Mutating a minibinder against a 3-hydroxylacyl-ACP dehydratase

The target was a 3-hydroxylacyl-ACP dehydratase from Betaproteobacteria.

Target sequence: MAVSHERIAGLIPHHGAMCLLHEVLQVDDEGITCRAVSHRNSDHPLREDGVLPALSGIEYAAQAMAVHGALRESRGPRPGMLAAVRDVVFRVERLDDIPDDLVITARRLLDDSSRLMYEFDVRAGNRELLRGRAVVVLGAGGAV

Starting minibinder: HVEEIFEPKSITIIYTDENGEESEMKLTLKPDGSYDILAKDGLDLETFTAVFKELIKAYVEWKK

Predicted starting complex, target first:
């Protein structure tokens, strides 16, 4: 059911404090929902001068998409490369002072032979903190 | 005198990839208030995070 922080750390190259996601709440072929608590950590590696800017929410989304790719391997793994993040809207300036857990959702909008498009958001409680879209370019290995 | 009208604001991080070649990640503030981040050839997660951390540093300085 839920995918733990330790298993997430085994699916992505990040370790320690840079593994930002706490657990996967829901995953299917169309998307993933994760929960995070790391925004409250004073040793968060993306903090600058004690502030975790809302821009850091994009890294949360990037990790969620990477986990989605790793868990969704019905045809074997294809390396994904994050090429673009577009139309990002921030509703807050910083994340470090938010008491609620973060909930990261990434949903797949488009899947063709060379790229994926995700729509993502980061929420706390019922409040949207940021949203955007991401383009992931798939590796040039031919299908076998 | 400087006047901000229709001028996109951007931050560019120049980095050297594993092959010794120069590449970039660019954050752009668009006129509608939304942001784009472009990394021309795409980045794996490990490289993205490393470059993005530098982008965050520059962004915080820019926002003051």

All structures and outcomes described here were predicted by a model, and none was measured in an experiment.

The first candidate carried S34T/I56V. The binder's Ser34, on its third strand, lay against the target's Asp87, while Ile56, in the binder's helix, touched the target's Leu46, Pro53, Leu55 and Ser56. Predicted binding was essentially unchanged, and the starting sequence remained the working design. Thr34 still met Asp87, and the shorter Val56 kept Pro53 and Leu55. The binder's Phe52 picked up the contact with Ser56, which may have offset the lost reach.

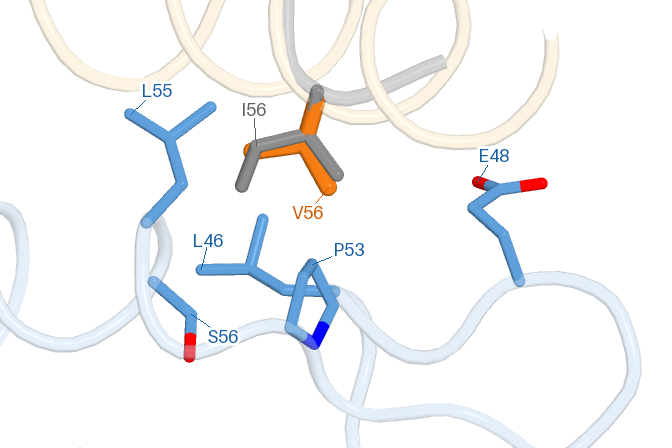
I56V beside the target's Leu46, Pro53, Leu55 and Ser56, with the old side chain in gray, the new one in orange and target residues in blue. Only one of the repeated predictions is pictured each time, with dashes for its possible hydrogen bonds; the description keeps to bonds found in a majority of the models.

Next came K30I/E46K. Lys30, on the binder's second strand, formed a salt bridge with the target's Asp87, and the helix residue Glu46 rested on the target's Pro13. The pair ranked about level with the working design and was not kept. Ile30 had no lasting contact with the target, while Lys46 still rested on Pro13. Either the salt bridge mattered little or the other mutation made up for it.

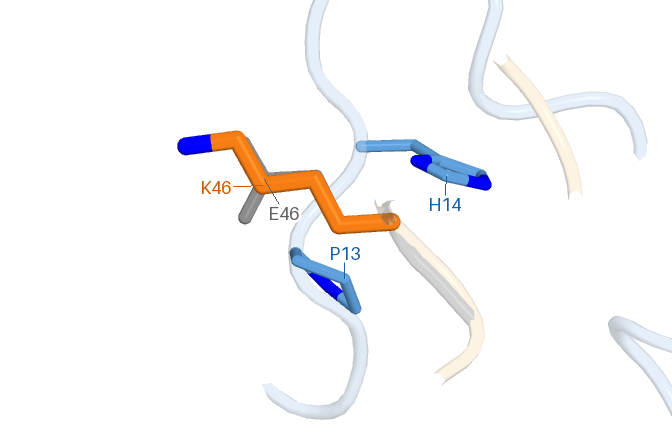
E46K with the target's Pro13 and His14.

F48L/I56M changed two helix positions. The binder's Phe48 sat against the target's Ala62 and Leu82, and Ile56 against the patch around the target's Pro53. This candidate was predicted to bind worse. Met56 retained all of the isoleucine's partners, but Leu48 reached only Leu82. The smaller side chain may have left a gap beside Ala62 that modest new packing elsewhere could not repay.

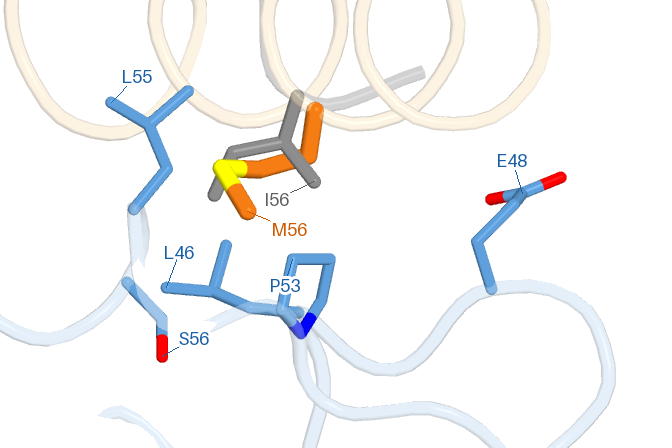
I56M among the target's Leu46, Pro53, Leu55 and Ser56.

F48L/I56T again replaced the ring lying on the target's Ala62 and Leu82, this time with a small polar residue in place of the binder's Ile56. It ranked worse. Leu48 once more missed Ala62, and Thr56 touched Pro53 and Leu55, as valine had. The shared F48L was the likelier cause of both declines, although it was never tried alone.

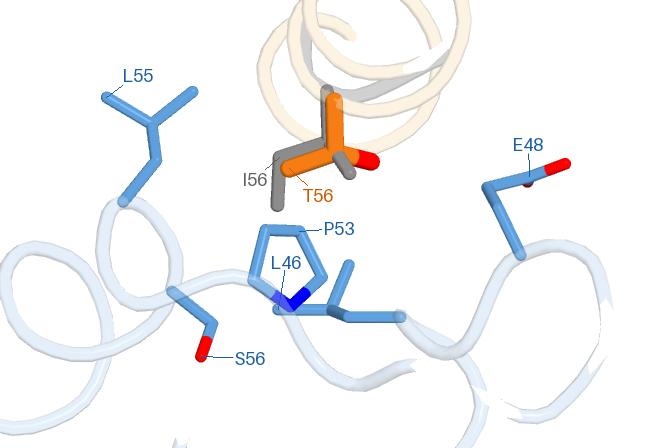
I56T with the target's Leu46, Pro53, Leu55 and Ser56.

In D36N/F52W, the binder's strand residue Asp36 had formed a salt bridge with the target's Arg86 and a hydrogen bond to the backbone of Asp87. The helix residue Phe52 had packed against the target's Leu55, Ile58 and Glu59. The combination was computed to be unfavorable. Neutral Asn36 preserved the hydrogen bond but lost Arg86. Trp52 gained a hydrogen bond to the Leu55 backbone and gave up Glu59. The missing charge pair or the bulkier ring could each have been responsible.

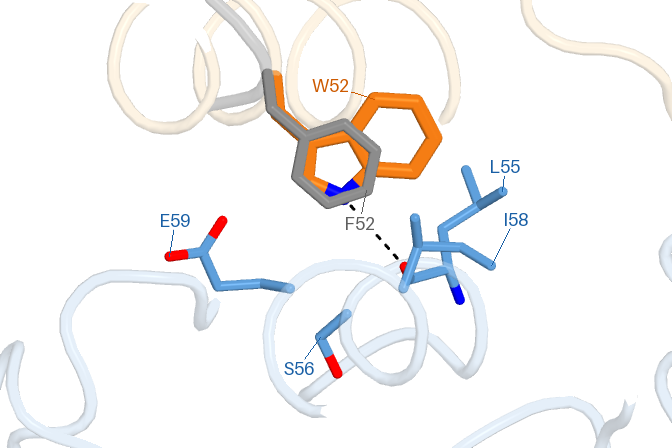
F52W with the target's Leu55, Ser56, Ile58 and Glu59.

F48K/V60I put a charge where the binder's Phe48 met the target's Ala62 and Leu82, and enlarged Val60, which touched the target's Glu48 farther along the helix. Predicted binding was reduced. Ile60 added a contact with Pro53, but Lys48 found no stable partner. The binder's Ala39 also lost its backbone hydrogen bond to the target's Ala83, and its Leu45 came away from Ile12 and Pro13. A charged side chain at this hydrophobic spot probably unsettled its surroundings.

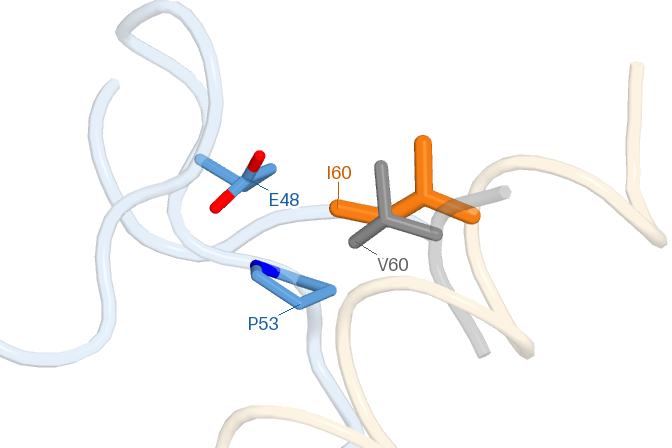
V60I beside the target's Glu48 and Pro53.

L45I/Y59W altered opposite ends of the binder's helix. Leu45 nestled among the target's Ile12, Pro13, His14, Ala62 and Gln63, and Tyr59 covered its Pro53 and Leu55. The ranking barely moved, and the working design stayed as it was. Ile45 traded Ile12 and Gln63 for Ala66, while Trp59 had the same partners as tyrosine. Both sites seemed to accept a chemically similar replacement.

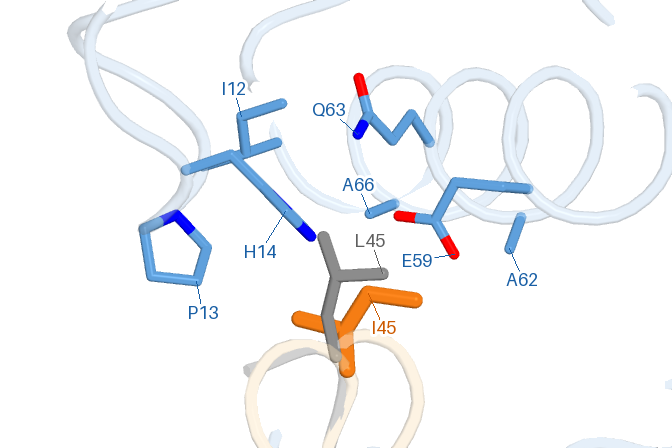
L45I surrounded by the target's Ile12, Pro13, His14, Ala62, Gln63 and Ala66.

The following candidate was Y35F/K57T. The binder's Tyr35 paired its backbone with the target's Asp87 and Val88 and laid its ring on Phe90, while the helix residue Lys57 touched the target's Glu48. It was predicted to bind about equally well and was set aside. Phe35 reproduced the tyrosine's contacts, suggesting that the hydroxyl was dispensable. Thr57 added a hydrogen bond to Glu48 without evident benefit.

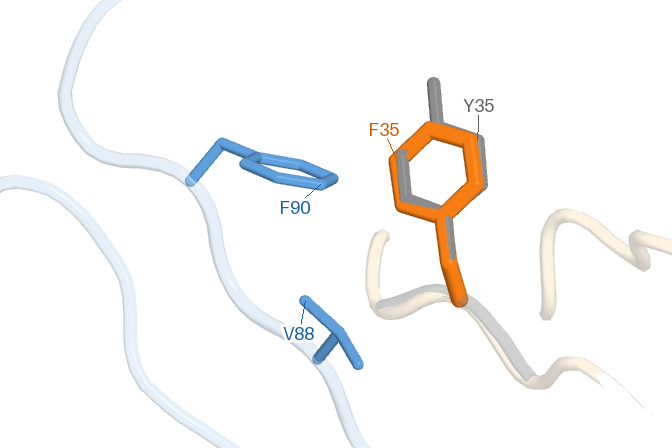
Y35F with the target's Val88 and Phe90.

A39V/F52W combined a strand mutation with a helix mutation. The binder's Ala39 made only backbone hydrogen bonding with the target's Ala83, and Phe52 lay on the target's Leu55, Ile58 and Glu59. The candidate ranked worse. Val39 added packing against Ala83, while Trp52 again bonded to the Leu55 backbone and lost Glu59. A second decline with a different partner pointed toward tryptophan fitting poorly here.

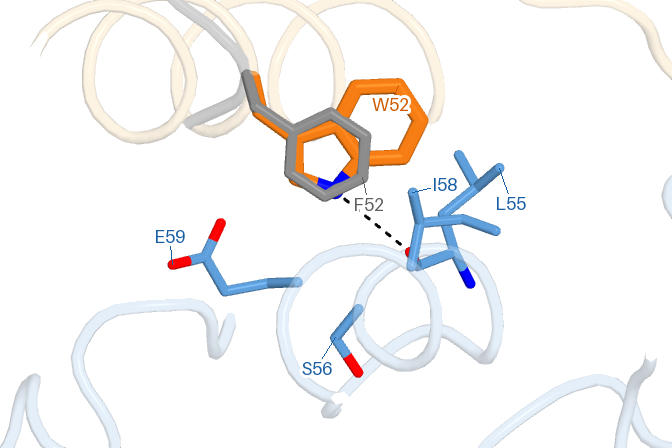
F52W against the target's Leu55, Ser56, Ile58 and Glu59.

A39I/I56V enlarged the binder's Ala39, whose backbone paired with the target's Ala83, and shortened Ile56, which spanned the target's Leu46, Pro53, Leu55 and Ser56. Predicted binding improved, and this became the working design. Ile39 kept the backbone pairing and packed against both Leu82 and Ala83. Val56 touched only Pro53, with the binder's Phe52 taking over Ser56. Because I56V had appeared earlier in a neutral pair, the added hydrophobic cover from Ile39 was the more plausible source of the gain, though no candidate isolated it.

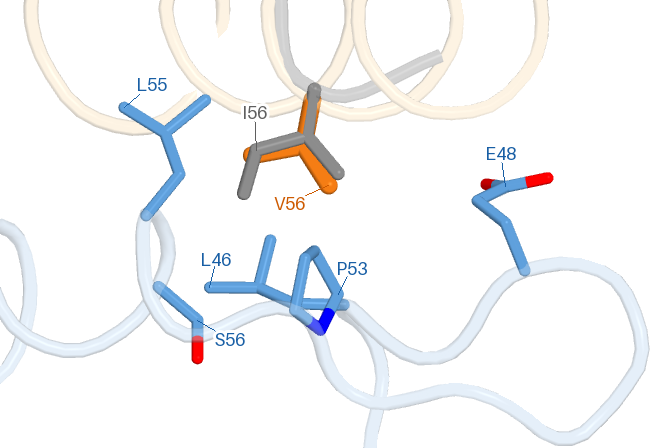
I56V with the target's Leu46, Glu48, Pro53, Leu55 and Ser56.

On that background came H1G/E46K. His1, at the binder's amino terminus, had no consistent contact with the target, and Glu46 lay on the target's Pro13. The pair was computed to be favorable, and both mutations joined the working design. Gly1 stayed out of the interface and Lys46 remained on Pro13, so the direct contacts did not explain the result. A close approach between the binder's Glu61 and the target's Asp49, both negative, disappeared, but its importance was uncertain.

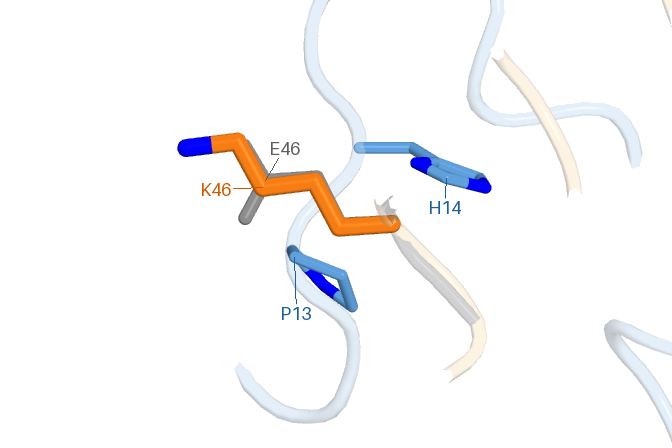
E46K next to the target's Pro13 and His14.

F52Y/K53G changed neighbors in the middle of the binder's helix. Phe52 now packed against the target's Leu55, Ser56, Ile58 and Glu59, and Lys53 against its Leu46. This version was predicted to bind worse. Tyr52 hydrogen bonded to the Leu55 backbone, as tryptophan had, and lost Ser56. Gly53 only grazed Leu46, and the binder's Leu45 lost Gln63. The polar ring may have seated differently, and glycine tends to destabilize helices, so either could have contributed.

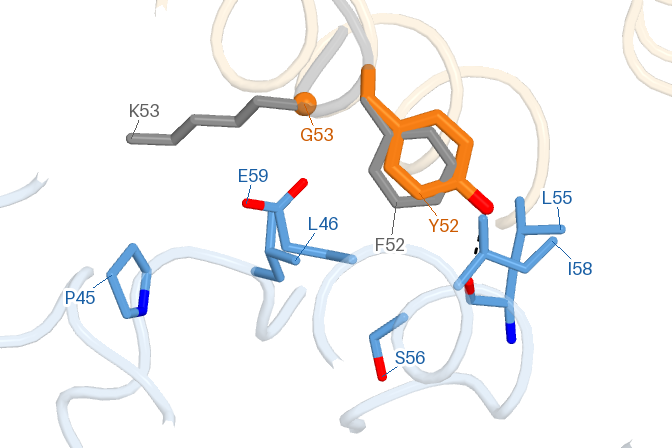
F52Y/K53G with the target's Pro45, Leu46, Leu55, Ser56, Ile58 and Glu59.

F6Y/Y15H involved the binder's Phe6, in a loop, and Tyr15, on its first strand, neither of which regularly touched the target. Predicted binding stayed about the same, and neither mutation was adopted. The replacements also remained clear of the target. The binder's Glu61 again came close to the target's Asp49, which suggested that this repulsion carried little weight.

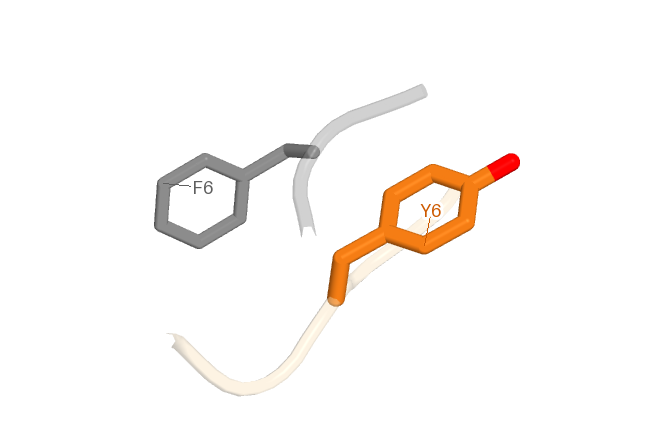
F6Y, with the old binder laid onto the new pose and no target residue near enough to draw.

E4V/D44P changed two binder loop residues. Glu4 was outside the interface, and Asp44, just ahead of the helix, brushed the target's Gly80 and Met81. The candidate ranked level with the working design and was not retained. Val4 made no stable contact, while Pro44 settled against Met81. Proline often suits the start of a helix, but no advantage was apparent.

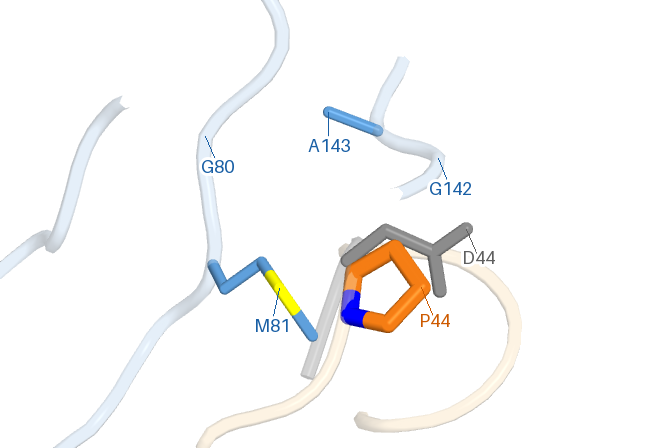
D44P with the target's Gly80, Met81, Gly142 and Ala143.

S34T/D44P paired a change at the binder's Ser34, against the target's Asp87, with the same replacement of Asp44 near Gly80 and Met81. The computed effect was neutral, leaving the working design intact. Thr34 kept Asp87 and Pro44 again met Met81. Threonine's extra methyl group apparently found nothing new to cover.

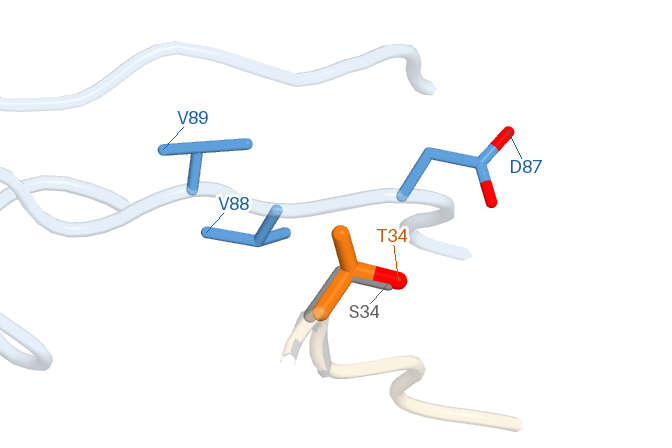
S34T beside the target's Asp87, Val88 and Val89.

E21I/D44P replaced Glu21, on the binder's second strand and outside the interface, together with the lightly engaged Asp44. Predicted binding was again about unchanged, and the pair was dropped. Ile21 stayed off the target, while Pro44 reached the target's Met81 and its terminal Ala143 and Val144. Such contacts with a possibly mobile chain end may be worth little.

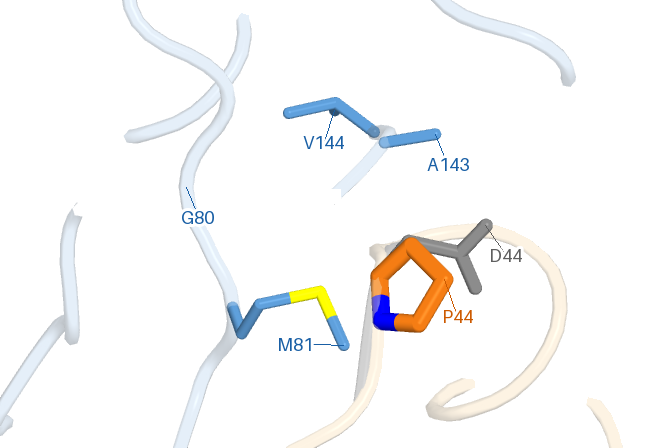
D44P with the target's Gly80, Met81, Ala143 and Val144.

The best design overall carried H1G/A39I/E46K/I56V. It was predicted to bind better than the starting sequence, and its interface was modelled with confidence.

Final minibinder: GVEEIFEPKSITIIYTDENGEESEMKLTLKPDGSYDILIKDGLDLKTFTAVFKELVKAYVEWKK

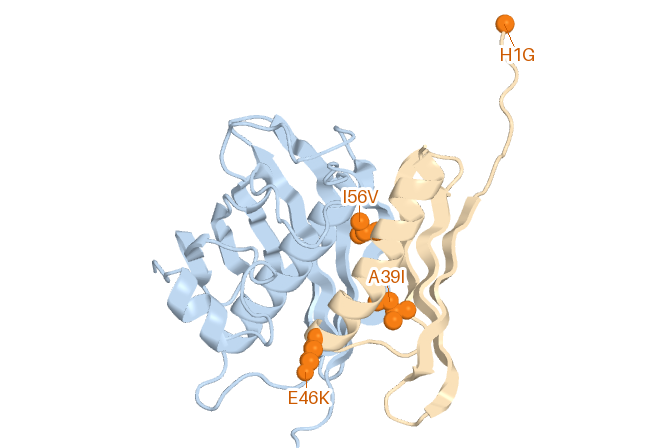
The final complex, with the target in pale blue, the binder in pale orange and the side chains that differ from the start as orange spheres.

The predictions favored a binder that paired a strand with the target's stretch from Leu82 to Val88 and laid a helix over the neighboring surface. Along the binder's strand, that meant backbone hydrogen bonds from positions 35, 37 and 39, an aromatic ring at 35 for the target's Phe90, and isoleucine at 39 to cover Leu82 and Ala83. Aspartate at 36, facing the target's Arg86, was the cautious choice.

On the binder's helix, the favored residues were leucine or isoleucine at 45 near the target's Pro13 and His14, phenylalanine at 48 against Ala62 and Leu82, and phenylalanine at 52 against Leu55 and Ile58. The binder's Thr49 hydrogen bonded to His14 and Glu59 but was never varied. Valine sufficed at binder position 56 and either tyrosine or tryptophan at 59, both over the target's Pro53. Gly1 and Lys46 helped as a pair, for unclear reasons.

The predictions argued against leucine or lysine at binder position 48, tryptophan or tyrosine at 52, and possibly glycine at 53, though each was seen only alongside another mutation. Extra contacts at the rim of the interface brought no clear computed gain.